Student: The target is a carrier domain-containing protein from Nostocales.

Its sequence, possibly a single domain, is: MSKIAFFTTYIQDEISKAIGINASELDVEMSLNYLGLDSLIAVKLRNKFRKDLELDIPAVKFLEDTNVANLAILVNDLSENADSKIKNDDEWLEGEL

The starting binder is: SPPKADYEKIEDLEELLRFFKILANYLKEEAKEVLKKGSPKGKKLAKKVLPEIKEIRETAKDVVETEKNKEDKLKAIKLLIAAMEKRIKELRN

Predicted complex (target, then binder):
Amino acid sequence: MSKIAFFTTYIQDEISKAIGINASELDVEMSLNYLGLDSLIAVKLRNKFRKDLELDIPAVKFLEDTNVANLAILVNDLSENADSKIKNDDEWLEGEL
Amino acid sequence: SPPKADYEKIEDLEELLRFFKILANYLKEEAKEVLKKGSPKGKKLAKKVLPEIKEIRETAKDVVETEKNKEDKLKAIKLLIAAMEKRIKELRN
Repeated sequence: MSKIAFFTTYIQDEISKAIGINASELDVEMSLNYLGLDSLIAVKLRNKFRKDLELDIPAVKFLEDTNVANLAILVNDLSENADSKIKNDDEWLEGEL
Repeated sequence: SPPKADYEKIEDLEELLRFFKILANYLKEEAKEVLKKGSPKGKKLAKKVLPEIKEIRETAKDVVETEKNKEDKLKAIKLLIAAMEKRIKELRN
């Protein structure tokens, strides 16, 4: 049960809902630009990911020539870095977070 | 005619939000006009756009309140402006 598999399923579900297609129609390697992901959807996904995953992904990352699989890798990488920051937040990190 | 600005070059958040509000009001009025006097296709779009404007405003408020750095706030608001410009073009066609 990998975190990447979880993120892939989550992202596939959220993007398919936002674009208005069934998740089975959303090939995780297909270009999201080709599928019609636009600026409003990108910002809404950014807000959804912040609320659901506590990750602040810039909305432009959804609009670059990318796909669900690549986004899952990005999200997983950011999730692991956030975990590292939490562990390093013991004493001297008072970030403007 | 729709409000125009080179919003991609705006670096002041308050100035950008002023343009955002002006454009949102214009889009709302354009959608209302299309609901009254538009083609059947235009009316269908306008019915979708009006609740979208509410979502766009809510999303902008959430971005302003929760995004941590100014550059990311600016980018997200500019994306929302781009979304409204697309709807304006669609309603006017």

Tutor: All the structures and outcomes here come from computational predictions of the interface, not from measurements.

Student: How is binding affected by L79T, in the binder's third helix?

Tutor: The starting binder has no reliable placement on the target, so L79 has no contacts to name. The predicted effect is negative, and the start remains the working design. Threonine is smaller and more polar than leucine, so useful hydrophobic surface may be lost.

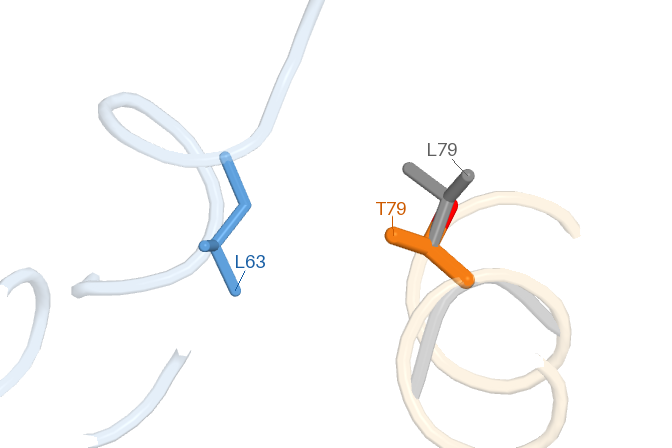
L79T near target L63, with the earlier binder overlaid on the new pose; the old side chain is gray, the new one orange and target residues blue. Dashes in these pictures mark polar contacts in a single prediction; the text goes by what most predictions agree on, which may be fewer bonds.

Student: If we make K68E, in a loop, together with L79D, do we lose affinity?

Tutor: Yes, predicted affinity falls. Neither version has a trustworthy pose. Replacing an oily leucine with a charge could be costly, but so could reversing the loop's charge, and this design cannot separate the two.

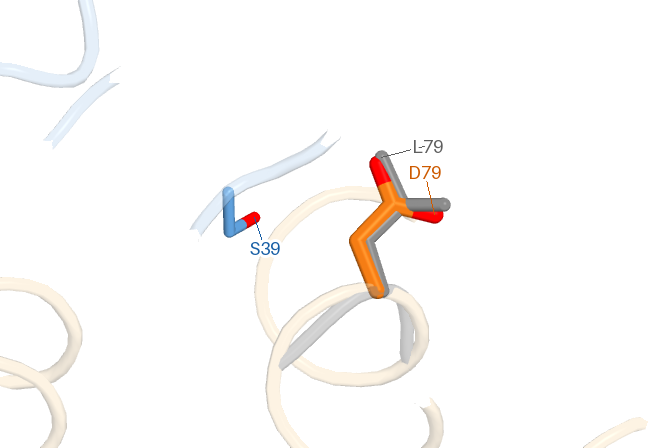
L79D beside target S39, with the earlier binder overlaid on the new pose.

Student: With E67H in that loop and A76T in helix 3, is binding tighter or looser than in the working design?

Tutor: Neither; it is predicted to bind about as well, and the mutations are not kept. The placement is uncertain before and after, so contacts offer no explanation.

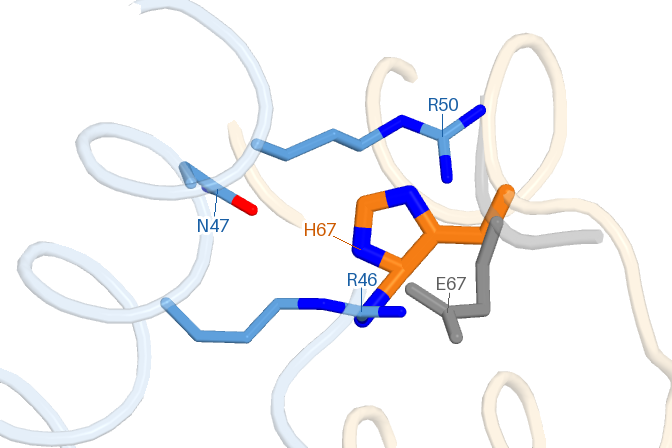
E67H with target R46, N47 and R50, the earlier binder superposed on the new pose.

Student: What does A76Y do to binding?

Tutor: It weakens it in the prediction. Tyrosine needs much more room than alanine, so crowding is possible, though there is no dependable pose to show it.

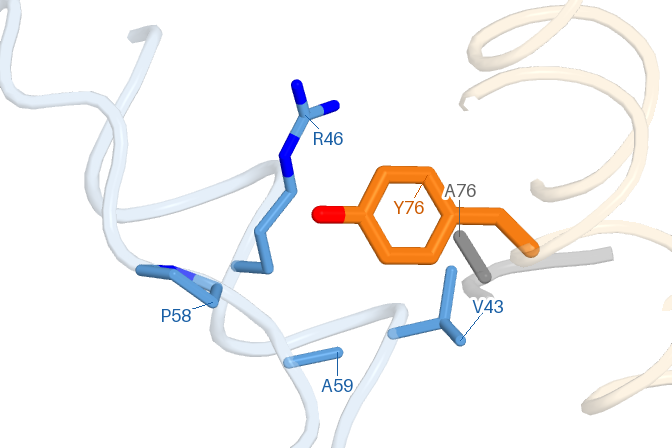
A76Y among target V43, R46, P58 and A59.

Student: Do we lose affinity with L79S?

Tutor: Yes, computed affinity drops, and the pose remains unresolved. Serine, threonine and aspartate all appear in poorer designs, which suggests that position 79 prefers a sizeable nonpolar side chain.

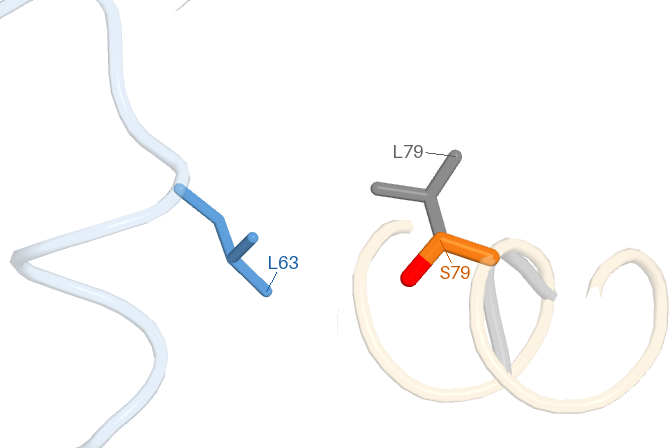
L79S near target L63, with the earlier binder superposed on the new pose.

Student: Does T66K, in helix 2, make the binder hold the target more tightly or more loosely?

Tutor: More loosely, the prediction says. A short hydroxyl-bearing side chain becomes a long positive one, but neither can be placed against the target well enough to say why that hurts.

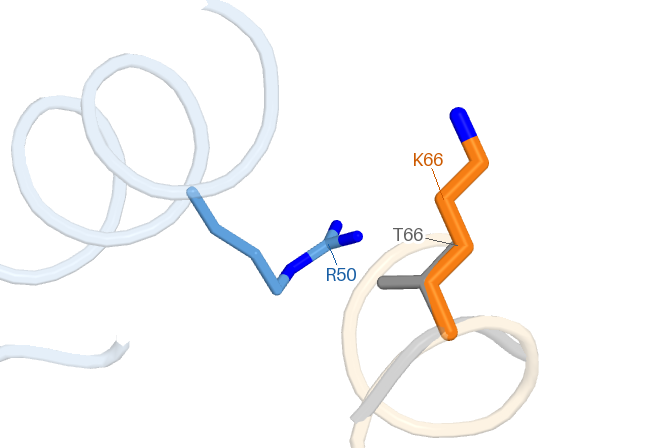
T66K near target R50, with the earlier binder overlaid on the new pose.

Student: How is binding affected by K36E, in helix 1?

Tutor: It isn't, really, as far as the prediction goes. The charge reversal leaves the placement unsettled, and we stay with the starting sequence.

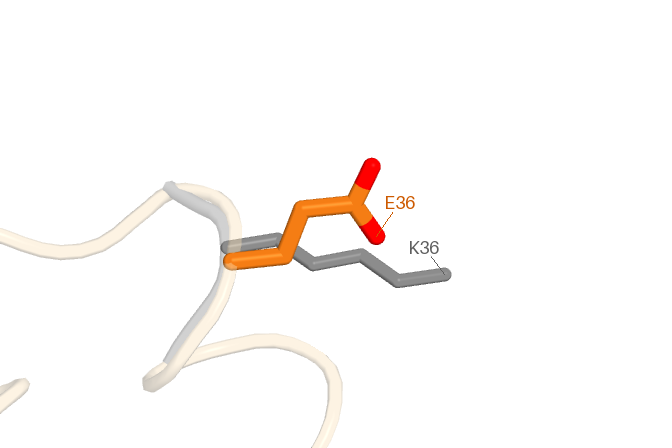
K36E, with the earlier binder overlaid on the new pose and no target residue near enough to draw.

Student: If we make A83H, in helix 3, do we lose affinity?

Tutor: The alanine has no contacts we can trust. And no, we gain a great deal of predicted affinity, so this becomes the working design. The binder now has a credible pose, with H83 resting against target D38 and L40. The ring probably reaches surface that alanine cannot, offering a flat face to the leucine and a polar edge that suits the neighboring acid.

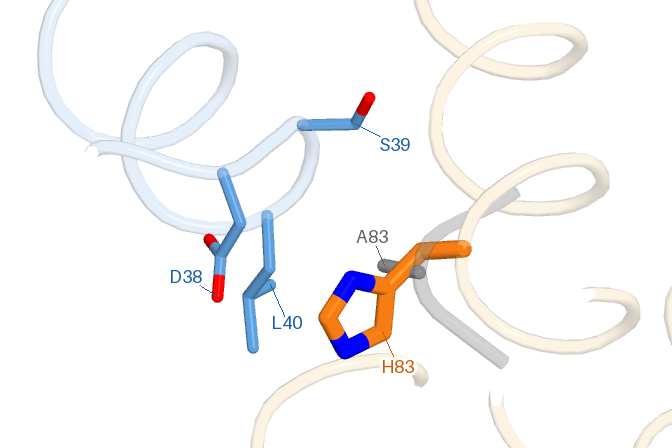
A83H with target D38, S39 and L40.

Student: Does adding D62Q in helix 2 and D72W in helix 3 tighten or loosen binding?

Tutor: Beforehand, D62 only grazes target N47 and K51, while D72 forms a salt bridge with target R46. The new design is predicted to bind far more tightly, and both mutations carry forward.

Q62 brushes target R46 and N47, and W72 lies against target P58. Binder T66 gains a hydrogen bond to target R46, binder K75 meets target V60, and binder E52 no longer sits near the like charge of target D38. Aromatic rings pair well with proline, which may contribute, but this design alone cannot divide the credit.

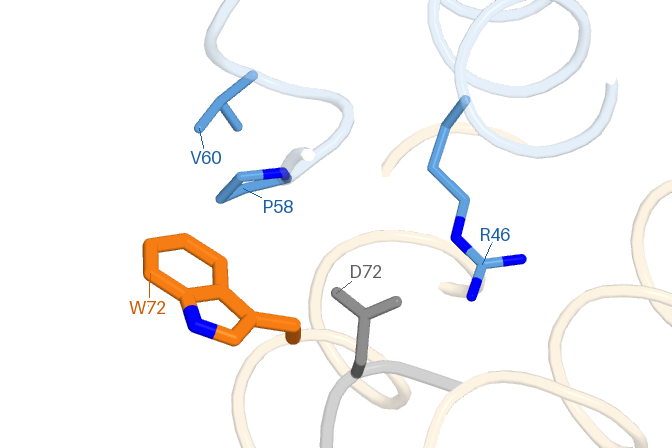
D72W with target R46, P58 and V60.

Student: How is binding affected by W72D, which takes that ring off target P58 but keeps Q62?

Tutor: Negatively, in the prediction, so W72 stays. D72 recovers its salt bridge to target R46, and binder Q62 hydrogen-bonds to target N47. However, binder E67, K75 and L79 lose their packing against target R46, V60 and L63 respectively, and binder E52 is again close to target D38. In this background, tryptophan seems to support a better overall fit than the salt bridge does.

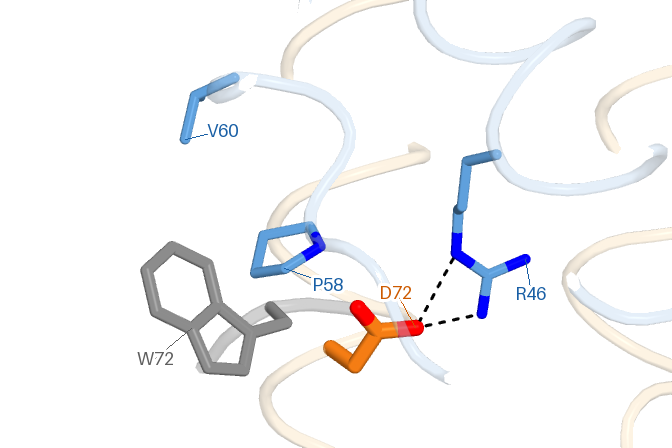
W72D with target R46, P58 and V60.

Student: Q62 makes only glancing contact with target R46 and N47. Does Q62E cost us affinity?

Tutor: No, predicted affinity is kept, though without a gain the working design retains Q62. E62 sits against target N47, and binder T66 picks up contact with target R50. Amide and acid have nearly the same shape, and the charge appears to matter little here.

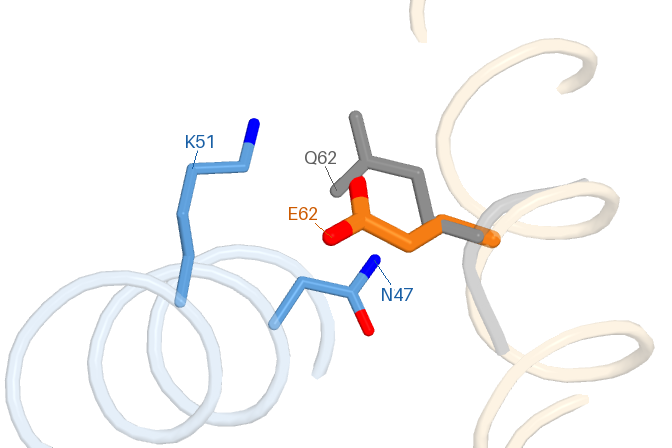
Q62E beside target N47 and K51.

Student: Binder A76 nestles against target V43. Does the A76L design bind more tightly or more loosely?

Tutor: Far more loosely, by the prediction, and it no longer has a reliable pose. Together with the earlier tyrosine result, this suggests that helix 3 approaches the target too closely here to admit a bulky side chain, even a hydrophobic one.

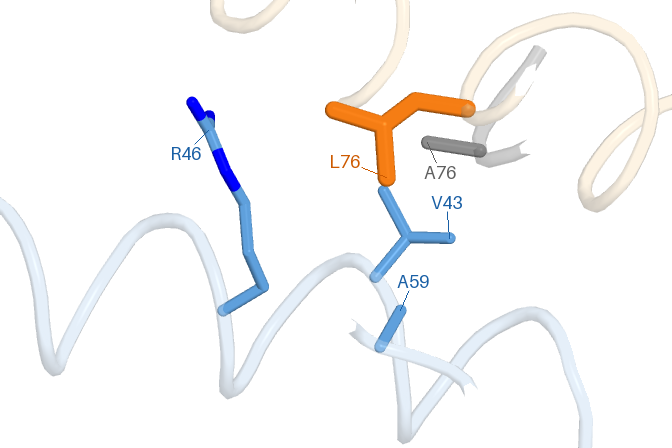
A76L with target V43, R46 and A59.

Student: In helix 3, K75 leans on target V60. How is binding affected by K75T?

Tutor: Positively: predicted binding improves, and T75 joins the working design. The threonine hardly reaches target V60, so contacts don't explain the gain. One possibility is that a long, flexible, charged side chain is costly to hold beside a nonpolar valine.

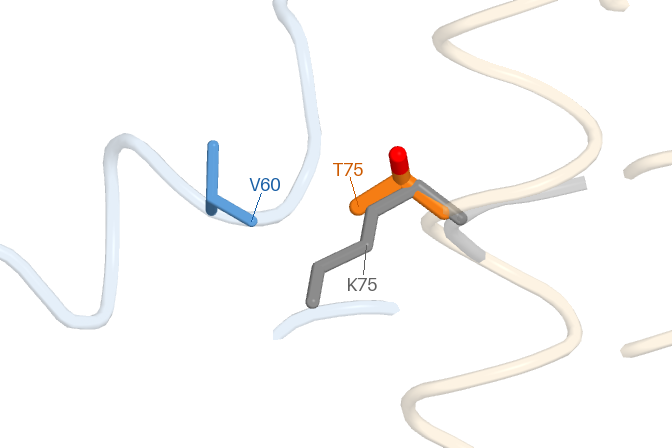
K75T beside target V60.

Student: W72 now touches target D56 and P58. If we make W72D with T75 in place, do we lose affinity?

Tutor: No, computed affinity is about the same, and we keep W72. Here D72 forms salt bridges with both target R46 and R50, and binder Q62 contacts and hydrogen-bonds to target N47. Binder E67 loses its packing and salt bridge with target R46, but also escapes the like charge of target D56. These exchanges may balance, so tryptophan's advantage seems to depend on its surroundings.

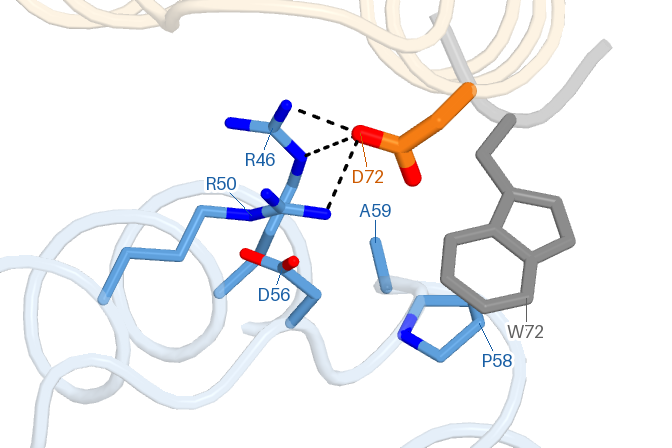
W72D with target R46, R50, D56, P58 and A59.

Student: Is binding tighter or looser with T59Y, in helix 2, plus W72I?

Tutor: T59 fits against target V43 and K44, with a backbone hydrogen bond to target N47, while W72 covers target D56 and P58. With both replaced, predicted binding is far looser.

Y59 keeps the backbone bond but lies against target L40 and K44, and I72 touches target P58 alone. Binder Q62 gains contact with target N47, and binder K86 a salt bridge to target D38. Meanwhile, binder E55 loses its salt bridge to target K44, and binder E67 and A76 lose their packing against target R46 and V43. The large tyrosine may disturb a close fit, though isoleucine could share the blame.

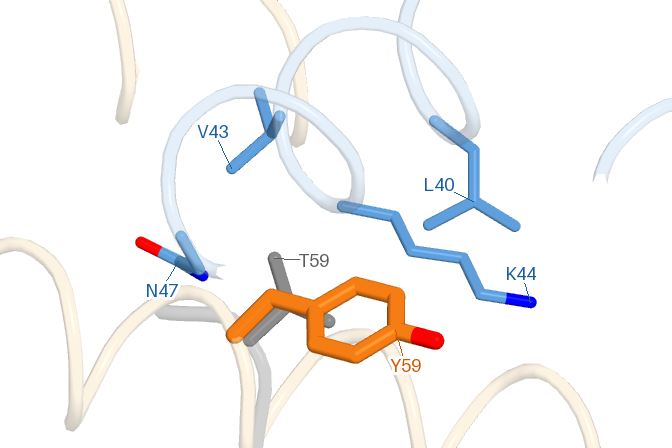
T59Y with target L40, V43, K44 and N47.

Student: Binder T66 hydrogen-bonds to target R46. What does T66A do to binding?

Tutor: It weakens predicted binding greatly. The binder shifts, with A66 making a backbone hydrogen bond to target R50 and binder Q62 bonding to target N47. Alanine has no hydroxyl to offer target R46, and neither does the lysine tried earlier, so threonine's bond probably helps to position the binder.

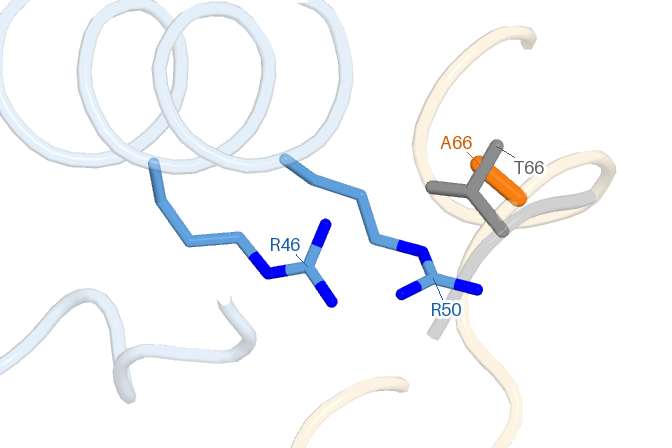
T66A with target R46 and R50.

Student: E55, in helix 2, forms a salt bridge with target K44. Do we lose affinity with E55H?

Tutor: Yes, predicted affinity falls sharply, and the binder can no longer be placed with confidence. Histidine is mostly uncharged at neutral pH, so it is likely a poor substitute for a carboxylate facing lysine.

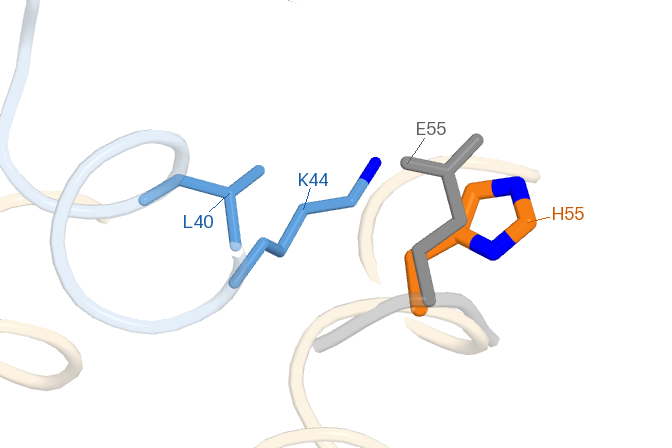
E55H with target L40 and K44.

Student: In helix 2, I56 contacts target L40, and W72 still lies against target D56 and P58. Does I56L with W72K bind more tightly or more loosely?

Tutor: Much more loosely, according to the prediction. L56 still touches target L40 and K72 forms a salt bridge with target D56, but the pose moves, and binder T66 gains a backbone hydrogen bond to target R50. Lysine may be unwelcome near the target's arginines, or leucine's different branching may alter the fit. Neither mutation is tested alone.

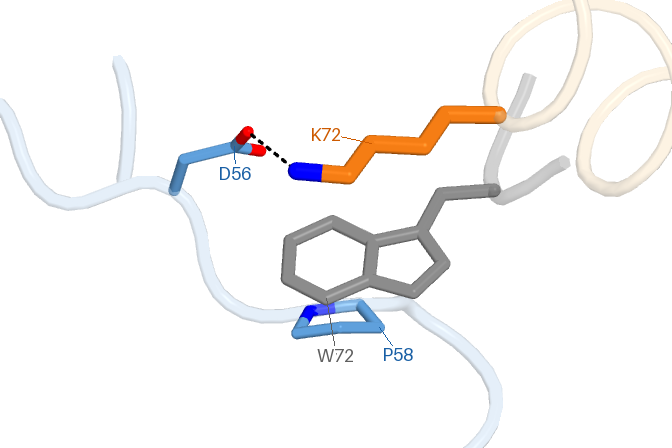
W72K with target D56 and P58.

Student: Binder L79 sits among target S39, V43, A59 and L63, and binder H83 rests on target L40. How is binding affected by L79S with H83I?

Tutor: Very negatively, in the prediction, and no dependable pose remains. Serine would leave that largely nonpolar patch poorly filled, consistent with its earlier result. Losing the histidine ring may add to the damage, but its share is unknown.

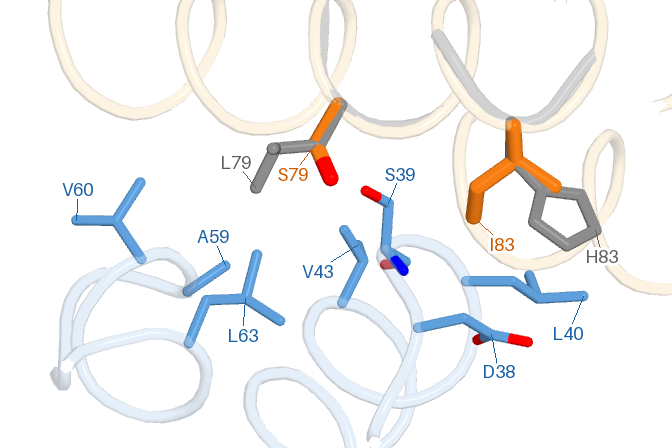
L79S and H83I overlaid on the earlier design's pose, with target D38, S39, L40, V43, A59, V60 and L63.

Student: Which design comes out best overall?

Tutor: The one carrying D62Q, D72W, K75T and A83H, which has a confidently modelled interface and is predicted to bind far better than the start.

Its sequence is: SPPKADYEKIEDLEELLRFFKILANYLKEEAKEVLKKGSPKGKKLAKKVLPEIKEIRETAKQVVETEKNKEWKLTAIKLLIAHMEKRIKELRN

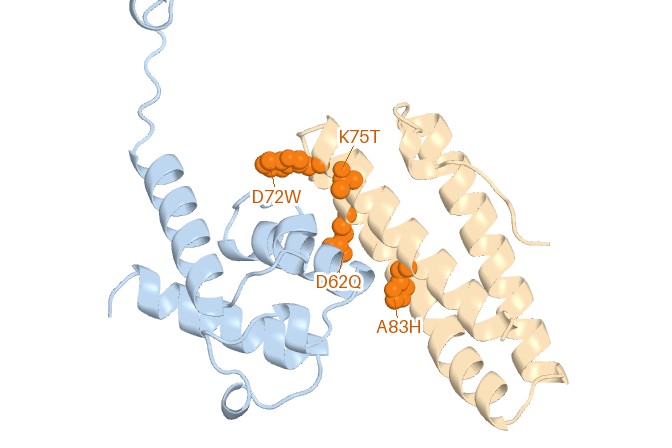
The whole final complex, with the target pale blue, the binder pale orange and side chains that differ from the start as orange spheres.

Student: So what does this target want from a binder?

Tutor: The predictions favor covering its nonpolar patch with helices 2 and 3. Binder E52, I56, L80 and H83 surround target L40, while binder T59, A76, L79 and L80 meet target V43. Size seems to matter: a small alanine at 76, a substantial hydrophobic leucine at 79, and histidine over alanine at 83, the clearest gain from a single mutation.

Around that patch, they favor partners for the target's positive side chains: an acid at binder position 55 for target K44, and a threonine hydroxyl at 66 for target R46, which binder E67 also pairs with. Threonine is preferred to lysine at 75, and 62 accepts glutamine or glutamate. Tryptophan at 72 suits target P58, although aspartate does about as well once T75 is present.

They disfavor bulk at 76, small polar residues at 79, and removing the acid at 55 or the hydroxyl at 66. T59Y with W72I and I56L with W72K also fare badly as pairs, even though each makes a new salt bridge, so an added contact is best judged by what happens to the rest of the predicted interface.